The binder covered a largely hydrophobic patch on an XRE-family helix-turn-helix DNA-binding transcriptional regulator from Bacillota. Leucines and isoleucines from the target's helices formed the middle of the patch, with charged residues at its rim and a basic C-terminal tail alongside.

Target sequence: MKANKLLDLREDKNLTQADIAKTLNVNQTTYSRYERGDINIPLDILIKMALFFNTSIDYILNLTNEKKPYKRKR

Starting design, an 85-residue minibinder: DEEEELRKMIEKYREEIIKLIESLGPDDEFVELIEGLLEEVIELVEYLMKNGNLEPAKELLKEAFRAFIELLKEELEEKEREEKQ

The two are predicted to dock like this:
Amino acid sequence: MKANKLLDLREDKNLTQADIAKTLNVNQTTYSRYERGDINIPLDILIKMALFFNTSIDYILNLTNEKKPYKRKR
Amino acid sequence: DEEEELRKMIEKYREEIIKLIESLGPDDEFVELIEGLLEEVIELVEYLMKNGNLEPAKELLKEAFRAFIELLKEELEEKEREEKQ
């Protein structure tokens, strides 16, 4: 069972780990560890990831299969 | 009590975020995403409070608030640069 969906999200955009690390302003090695589940992702990084990938924190953390971001207004 | 203090912190932070959102324009797509993420974090904080995990809830709330404020201020600065061109 995967710890998160970051690999899937990154590959869907055809981006490298270096590309995403640059966008998030983190070290590529640190991003690689987030993606593998070797270290916990800080909340501020999770928020930036959710915005960049246009998804929810729950989806990133593999807590739902619904990729669409939550919306407050209906 | 500690739970009541945390709920007051949640309302204070929510109001500060709302002021920044009003400056950006509440119908902005970026604002909609931020509002959804904020509600998601608040639900997690409330879950931790319900289970008696008040210190983790407080730390999560502080970390999230700082991140949301930073993101909103950066977006506001970008929009202001675009308006000055």

At the start, the binder's second and third helices lay across target Leu43, Ile47, Leu51 and Ile57, and the second also reached the tail. All structures and outcomes described here were computed, and none was measured. Each mutant was made from the current lead, the best design so far, and compared with it.

## Mutant 1

Ile34 to Ala shortened a side chain resting on target Leu51. Glu63 to Lys reversed the charge of a residue that hydrogen-bonded to the backbone of target Leu43, close to Asp44. Once these swaps were made, the binder was predicted to bind more loosely, and both were dropped. No reliable pose emerged, but lost packing or a lost hydrogen bond may have outweighed any relief of charge repulsion.

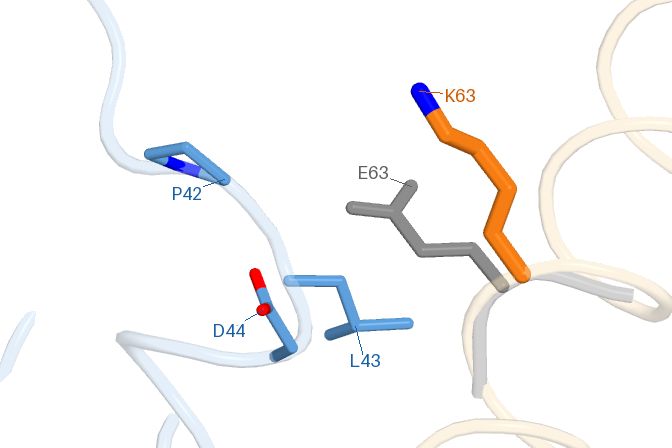
Glu63 to Lys, laid onto the earlier pose near target Pro42, Leu43 and Asp44, with the old side chain gray, the new one orange and the target's residues blue. The close-ups each come from a single predicted structure, whose polar contacts are dashed; a bond that most other predictions lack is treated as absent in the text.

## Mutant 2

The swaps were Asp27 to Glu, in a loop without steady target contact; Leu33 to Ile, against target Leu51 and Pro69; and Val41 to Leu, where valine grazed target Leu43 and Ile57. With these introduced, binding was expected to weaken, so the starting design stayed. The mutant could not be placed with confidence. All three swaps conserved chemistry, which suggests that side-chain shape mattered.

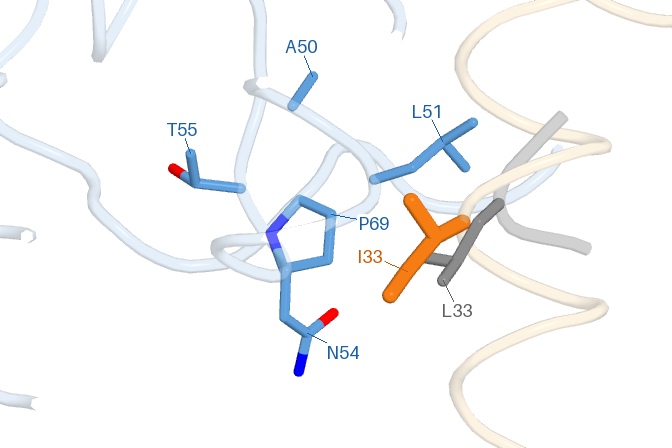
Leu33 to Ile beside target Leu51, Asn54 and Pro69.

## Mutant 3

Phe30 to Val and Ile34 to Tyr changed residues lying against target Leu51, while Phe68 to Val changed one on target Ile47. The mutant performed worse than the current lead in prediction and was set aside. Its pose was uncertain, though valines would probably cover less hydrophobic surface than the rings had.

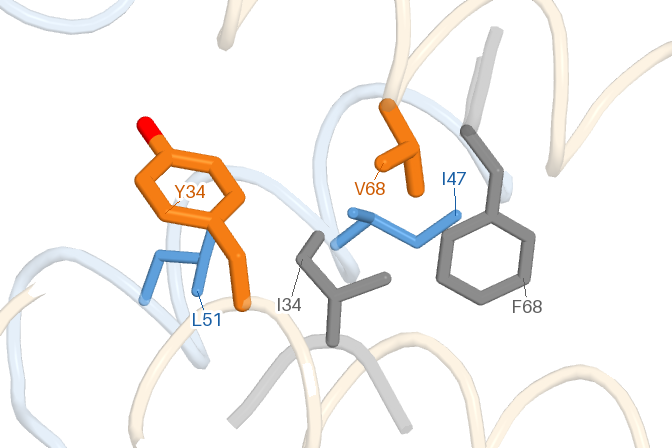
Ile34 to Tyr and Phe68 to Val, with target Ile47 and Leu51.

## Mutant 4

Glu32 to Arg and Glu35 to Val altered residues that brushed target Tyr70 and Arg72, respectively, and Leu60 to Asn altered one packed against target Leu43. Bearing these swaps, the binder was modelled to bind less strongly, and none was kept. There was no dependable pose, but a polar amide is a plausible misfit against leucine.

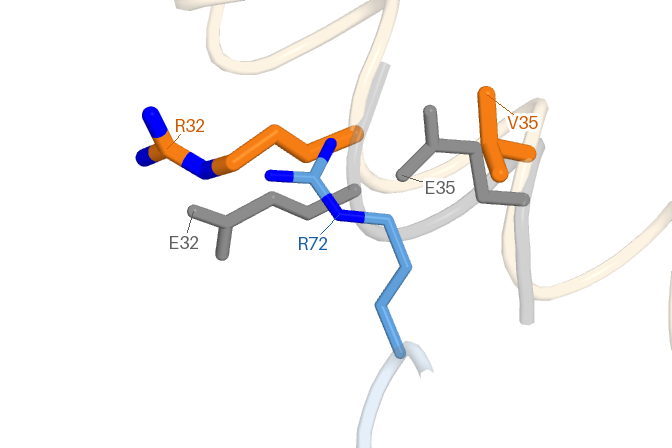
Glu32 to Arg and Glu35 to Val near target Arg72.

## Mutant 5

This mutant combined Gly36 to Pro, just within reach of target Tyr70; Glu63 to Ala, at the hydrogen bond to target Leu43; and Phe68 to Met, on target Ile47. The predicted consequence was weakened binding, leaving the current lead in place. No trustworthy pose showed why, although proline lacks a backbone NH and could have distorted the second helix.

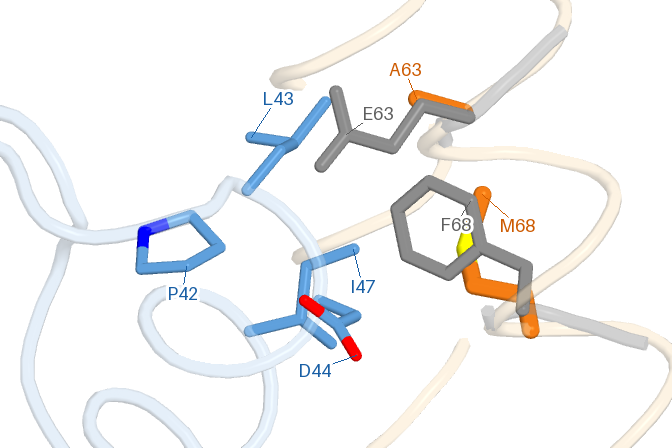
Glu63 to Ala and Phe68 to Met, with target Leu43, Asp44 and Ile47.

## Mutant 6

Glu40 to Val replaced a carboxylate that hydrogen-bonded to the backbone of target Ile57 and Asp58. With it came Val41 to Met, near target Leu43 and Ile57, and Leu71 to Phe, on target Lys48 and Leu51. Once all were in place, the binder was predicted to bind far more loosely, and they were discarded. The pose was unresolved, but valine's side chain cannot accept hydrogen bonds, which may have contributed.

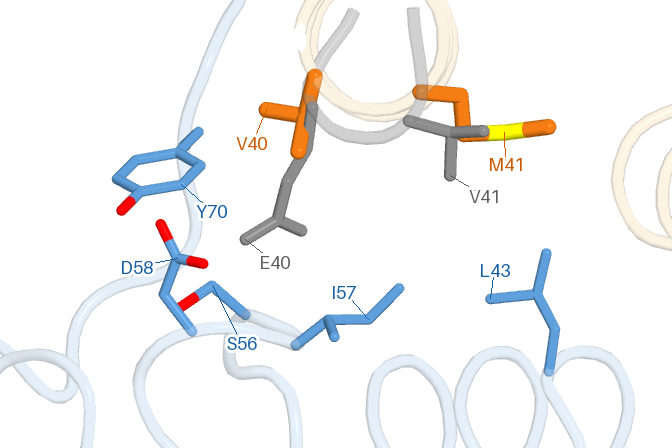
Glu40 to Val and Val41 to Met, laid onto the earlier pose beside target Leu43, Ile57 and Asp58.

## Mutant 7

Arg14 to Lys, without steady target contact in the first helix, accompanied Glu40 to Ile at those backbone hydrogen bonds and Leu71 to Phe on target Lys48 and Leu51. With these introduced, computed binding weakened greatly, and the current lead stood. Again no convincing pose emerged. Losing Glu40 and enlarging Leu71 were common to this mutant and the previous one, so either could have been responsible.

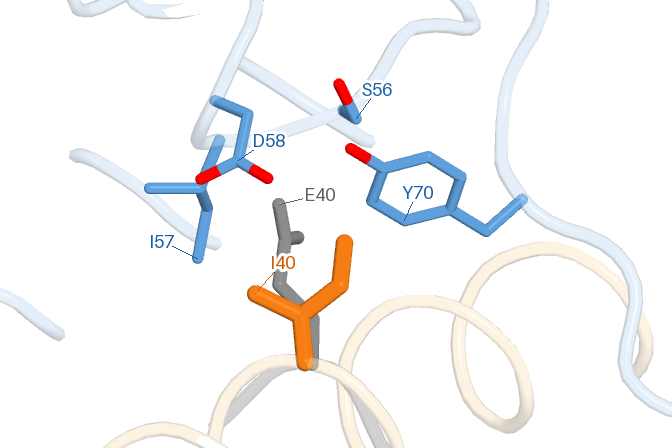
Glu40 to Ile, laid onto the earlier pose beside target Ile57, Asp58 and Tyr70.

## Mutant 8

Glu40 to Val was tried again, now with Leu33 to Thr, against target Leu51 and Pro69, and Leu60 to Tyr, against target Leu43. This mutant was predicted to perform worse than the current lead and was dropped. Its placement was uncertain, but a setback with Leu71 intact added to the suspicion that Glu40 mattered.

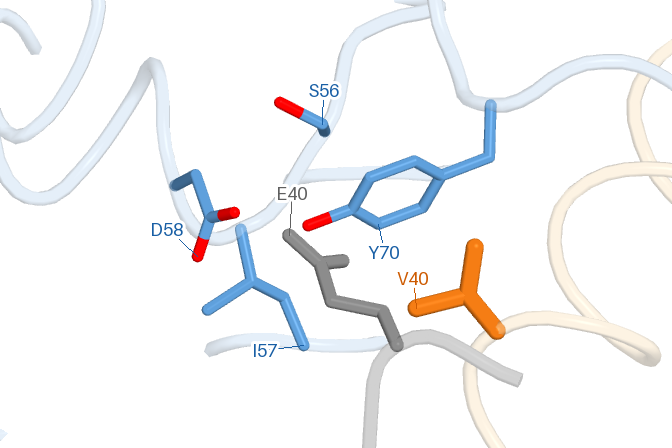
Glu40 to Val among target Ser56, Ile57, Asp58 and Tyr70.

## Mutant 9

Leu44 to Tyr changed a second-helix residue with no steady target contact, and Ala67 to Glu changed a third-helix residue touching target Asp44. Bearing both, the binder was predicted to bind more strongly and became the current lead. Glu67 reached target Ile47 as well as Asp44, Tyr44 made no stable contact, and binder Leu71 lost touch with target Lys48. These contacts did not clearly explain the gain.

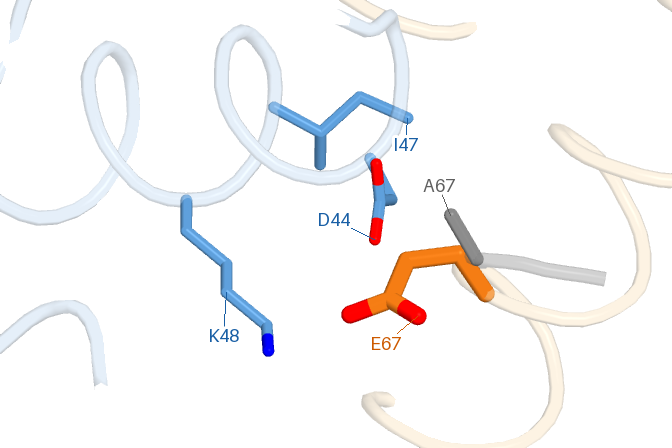
Ala67 to Glu beside target Asp44, Ile47 and Lys48.

## Mutant 10

Asp28 to Glu lay in a loop without steady target contact, Leu37 to Val shortened a residue on target Ala50, Leu51 and Ile57, and Glu67 to Ala undid the swap at target Asp44 and Ile47. The computed consequence was strengthened binding, and all three were carried forward with Tyr44. Val37 sat against target Ile47 and Ile57, Ala67 kept only target Asp44, and binder Ala64 left target Leu43. The smaller valine may have let the helix settle differently, though its effect was not isolated.

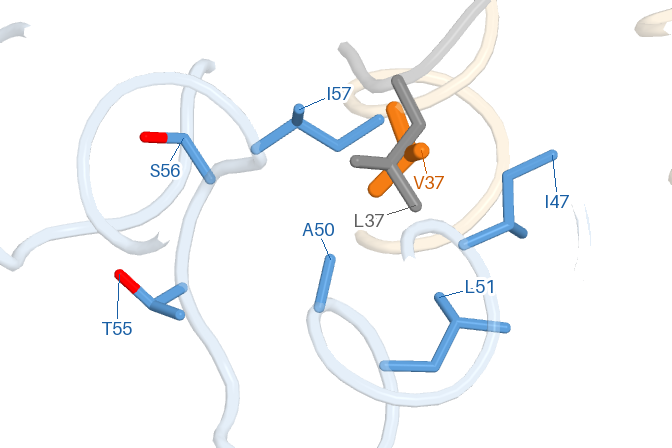
Leu37 to Val among target Ile47, Ala50, Leu51 and Ile57.

## Mutant 11

The swaps were Glu35 to Arg, where glutamate grazed target Arg72; Val41 to Ala, where valine now rested on target Leu43; and Leu60 to Met, where leucine now only brushed that same residue. Once they were made, the binder was predicted to bind far more tightly, and this mutant became the current lead.

Arg35 lay along target Arg72, Lys73 and Arg74 and hydrogen-bonded to the backbone of Lys73. Ala41 met target Leu43 and Ile47, and Met60 packed against Leu43. Elsewhere, binder Glu32 gained target Arg72, binder Tyr44 gained target Leu61, binder Val37 traded target Ile57 for Leu51, and binder Glu63 slipped off target Leu43. Arginine's reach and hydrogen bonding may have outweighed repulsion from the basic tail, while alanine and methionine may have fitted better around target Leu43. No single swap could be credited.

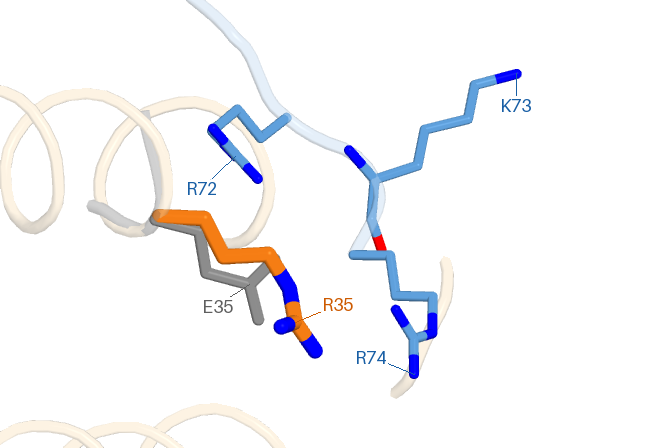
Glu35 to Arg alongside target Arg72, Lys73 and Arg74.

## Mutant 12

Gly36 to Arg added bulk where glycine skimmed target Tyr70 and Arg72, Tyr47 to Ala removed a ring without steady target contact, and Phe68 to Leu changed the residue on target Ile47. With these introduced, binding was expected to weaken greatly, so none was kept. Arg36 formed a salt bridge with target Asp58 and touched Ser56 and Pro69, Leu68 retained target Ile47, and binder Leu33 gained target Thr55. However, binder Glu29 lost its salt bridge to target Lys71, and binder Glu32 lost both its packing there and its backbone hydrogen bond with target Arg72. The loosened tail plausibly cost more than the new contacts supplied.

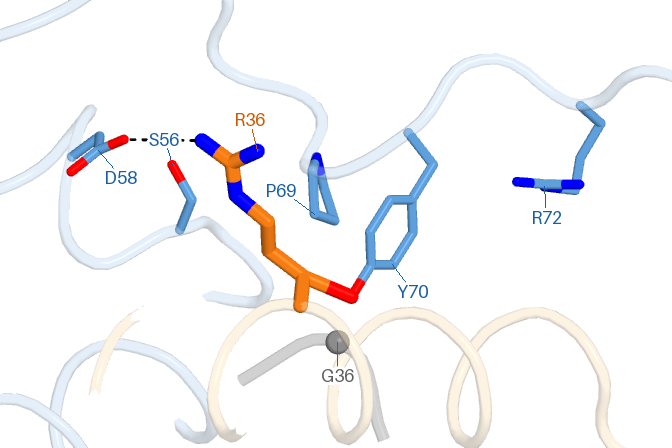
Gly36 to Arg with target Ser56, Asp58, Pro69 and Tyr70.

## Mutant 13

Glu63 to Lys, near the like-charged target Asp44, joined Phe68 to Leu on target Ile47 and Leu71 to Glu on target Lys48 and Leu51. The mutant performed far worse than the current lead in prediction and was discarded. Lys63 touched target Asp44, but Leu68 only grazed target Leu51, Glu71 held no steady contact, and the same tail contacts of binder Glu29 and Glu32 disappeared. Less hydrophobic coverage was a likely contributor.

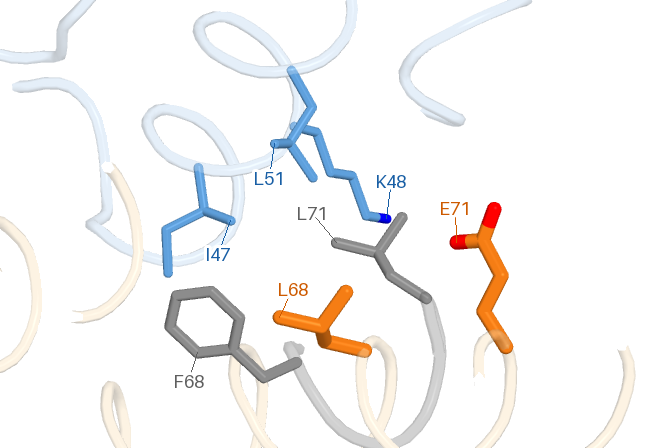
Leu71 to Glu and Phe68 to Leu, with target Ile47, Lys48 and Leu51.

## Mutant 14

Arg35 to Lys changed the residue lying along the target's tail, Val45 to Leu enlarged one just reaching target Leu43, and Glu63 to Arg reversed the charge near target Asp44. Bearing these swaps, the binder was modelled to bind less strongly, and the current lead remained. Arg63 made a salt bridge with target Asp44, binder Leu45 and Tyr44 met target Leu43, and binder Met60 reached target Pro42. Yet Lys35 kept only target Arg72, and the same Glu29 and Glu32 contacts were lost again, suggesting that the tail counted for more than these additions.

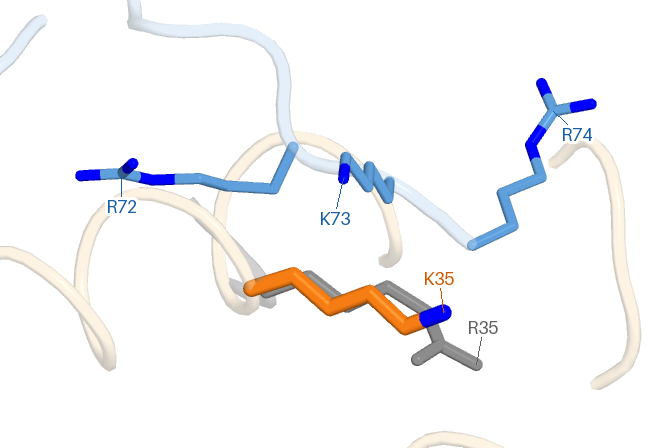
Arg35 to Lys beside target Arg72, Lys73 and Arg74.

## Mutant 15

Glu29 to Asp shortened the salt-bridge partner of target Lys71. Leu33 to Asn replaced a residue among target Leu51, Asn54, Pro69 and Lys71, and Gly36 to Arg returned near target Tyr70 and Arg72. The predicted consequence was greatly weakened binding, and the swaps were dropped. Asp29 made no steady contact, while Asn33 hydrogen-bonded to target Asn54 and kept Pro69. Arg36 lay along target Pro69 to Lys71, bonding to the Tyr70 backbone, but binder Glu32 lost target Lys71 and Arg72. New hydrogen bonds apparently did not compensate for the lost packing and tail contacts.

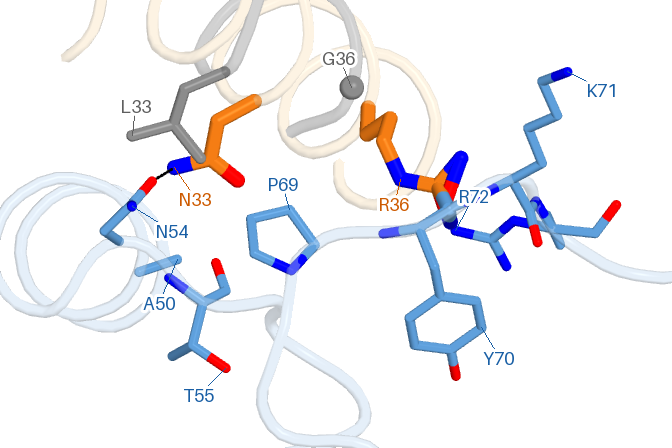
Leu33 to Asn and Gly36 to Arg, with target Asn54, Pro69, Tyr70 and Lys71.

## Mutant 16

Met60 to Tyr changed the residue on target Leu43, and Glu63 to Asp shortened the acid near target Asp44. Once both were made, the binder was predicted to bind far more loosely, and neither was kept. No reliable pose was available, though a rigid ring may have fitted poorly where flexible methionine had sat.

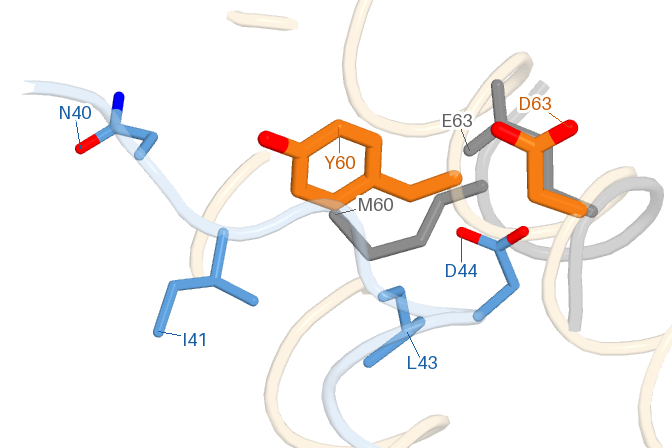
Met60 to Tyr and Glu63 to Asp near target Asn40, Ile41, Leu43 and Asp44.

## The final design and the target's preferences

The best design was mutant 11, with a confidently modelled interface and far better predicted binding than the start. It carried Asp28 to Glu, Glu35 to Arg, Leu37 to Val, Val41 to Ala, Leu44 to Tyr and Leu60 to Met.

Final sequence: DEEEELRKMIEKYREEIIKLIESLGPDEEFVELIRGVLEEAIEYVEYLMKNGNLEPAKEMLKEAFRAFIELLKEELEEKEREEKQ

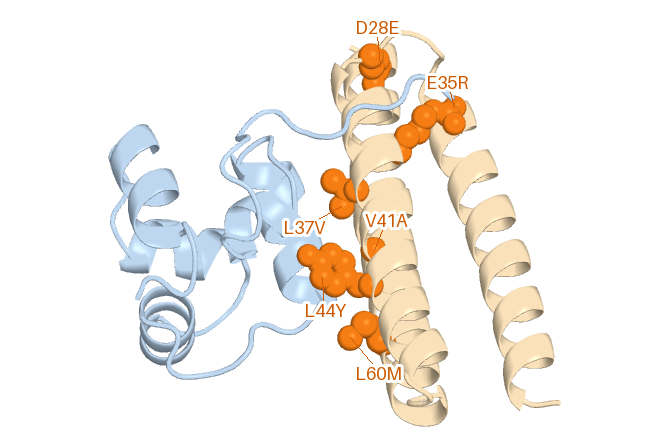
The final complex, with the target pale blue, the binder pale orange and side chains that differ from the start as orange spheres.

Because swaps always came in groups, preferences at single positions remain inferences. The predictions favored hydrophobic cover for the middle of the patch: binder Phe30, Leu33, Ile34 and Leu71 on target Leu51, binder Phe68 on target Ile47, and flexible Met60 on target Leu43, with the binder's small Val37 and Ala41 nearby.

They also favored polar side chains able to reach the target's backbone. Binder Glu40 bonded to the backbone of target Ile57 and Asp58, and binder Arg35 to that of target Lys73, each despite nearby like charge. Binder Glu29 and Glu32 further held the tail, while binder Tyr44 ended up against target Ile57 and Leu61, hydrogen-bonded to Asp58.

The predictions disfavored designs with a hydrophobic residue at binder position 40, polar replacements for Leu33 or Leu71, smaller residues for Phe68, Asn or Tyr at 60, or Pro or Arg at 36. No mutant replacing Glu63 came out ahead, even with a charge complementary to target Asp44. Keeping the hydrophobic cover and the hold on the tail was favored over trading either for a new salt bridge.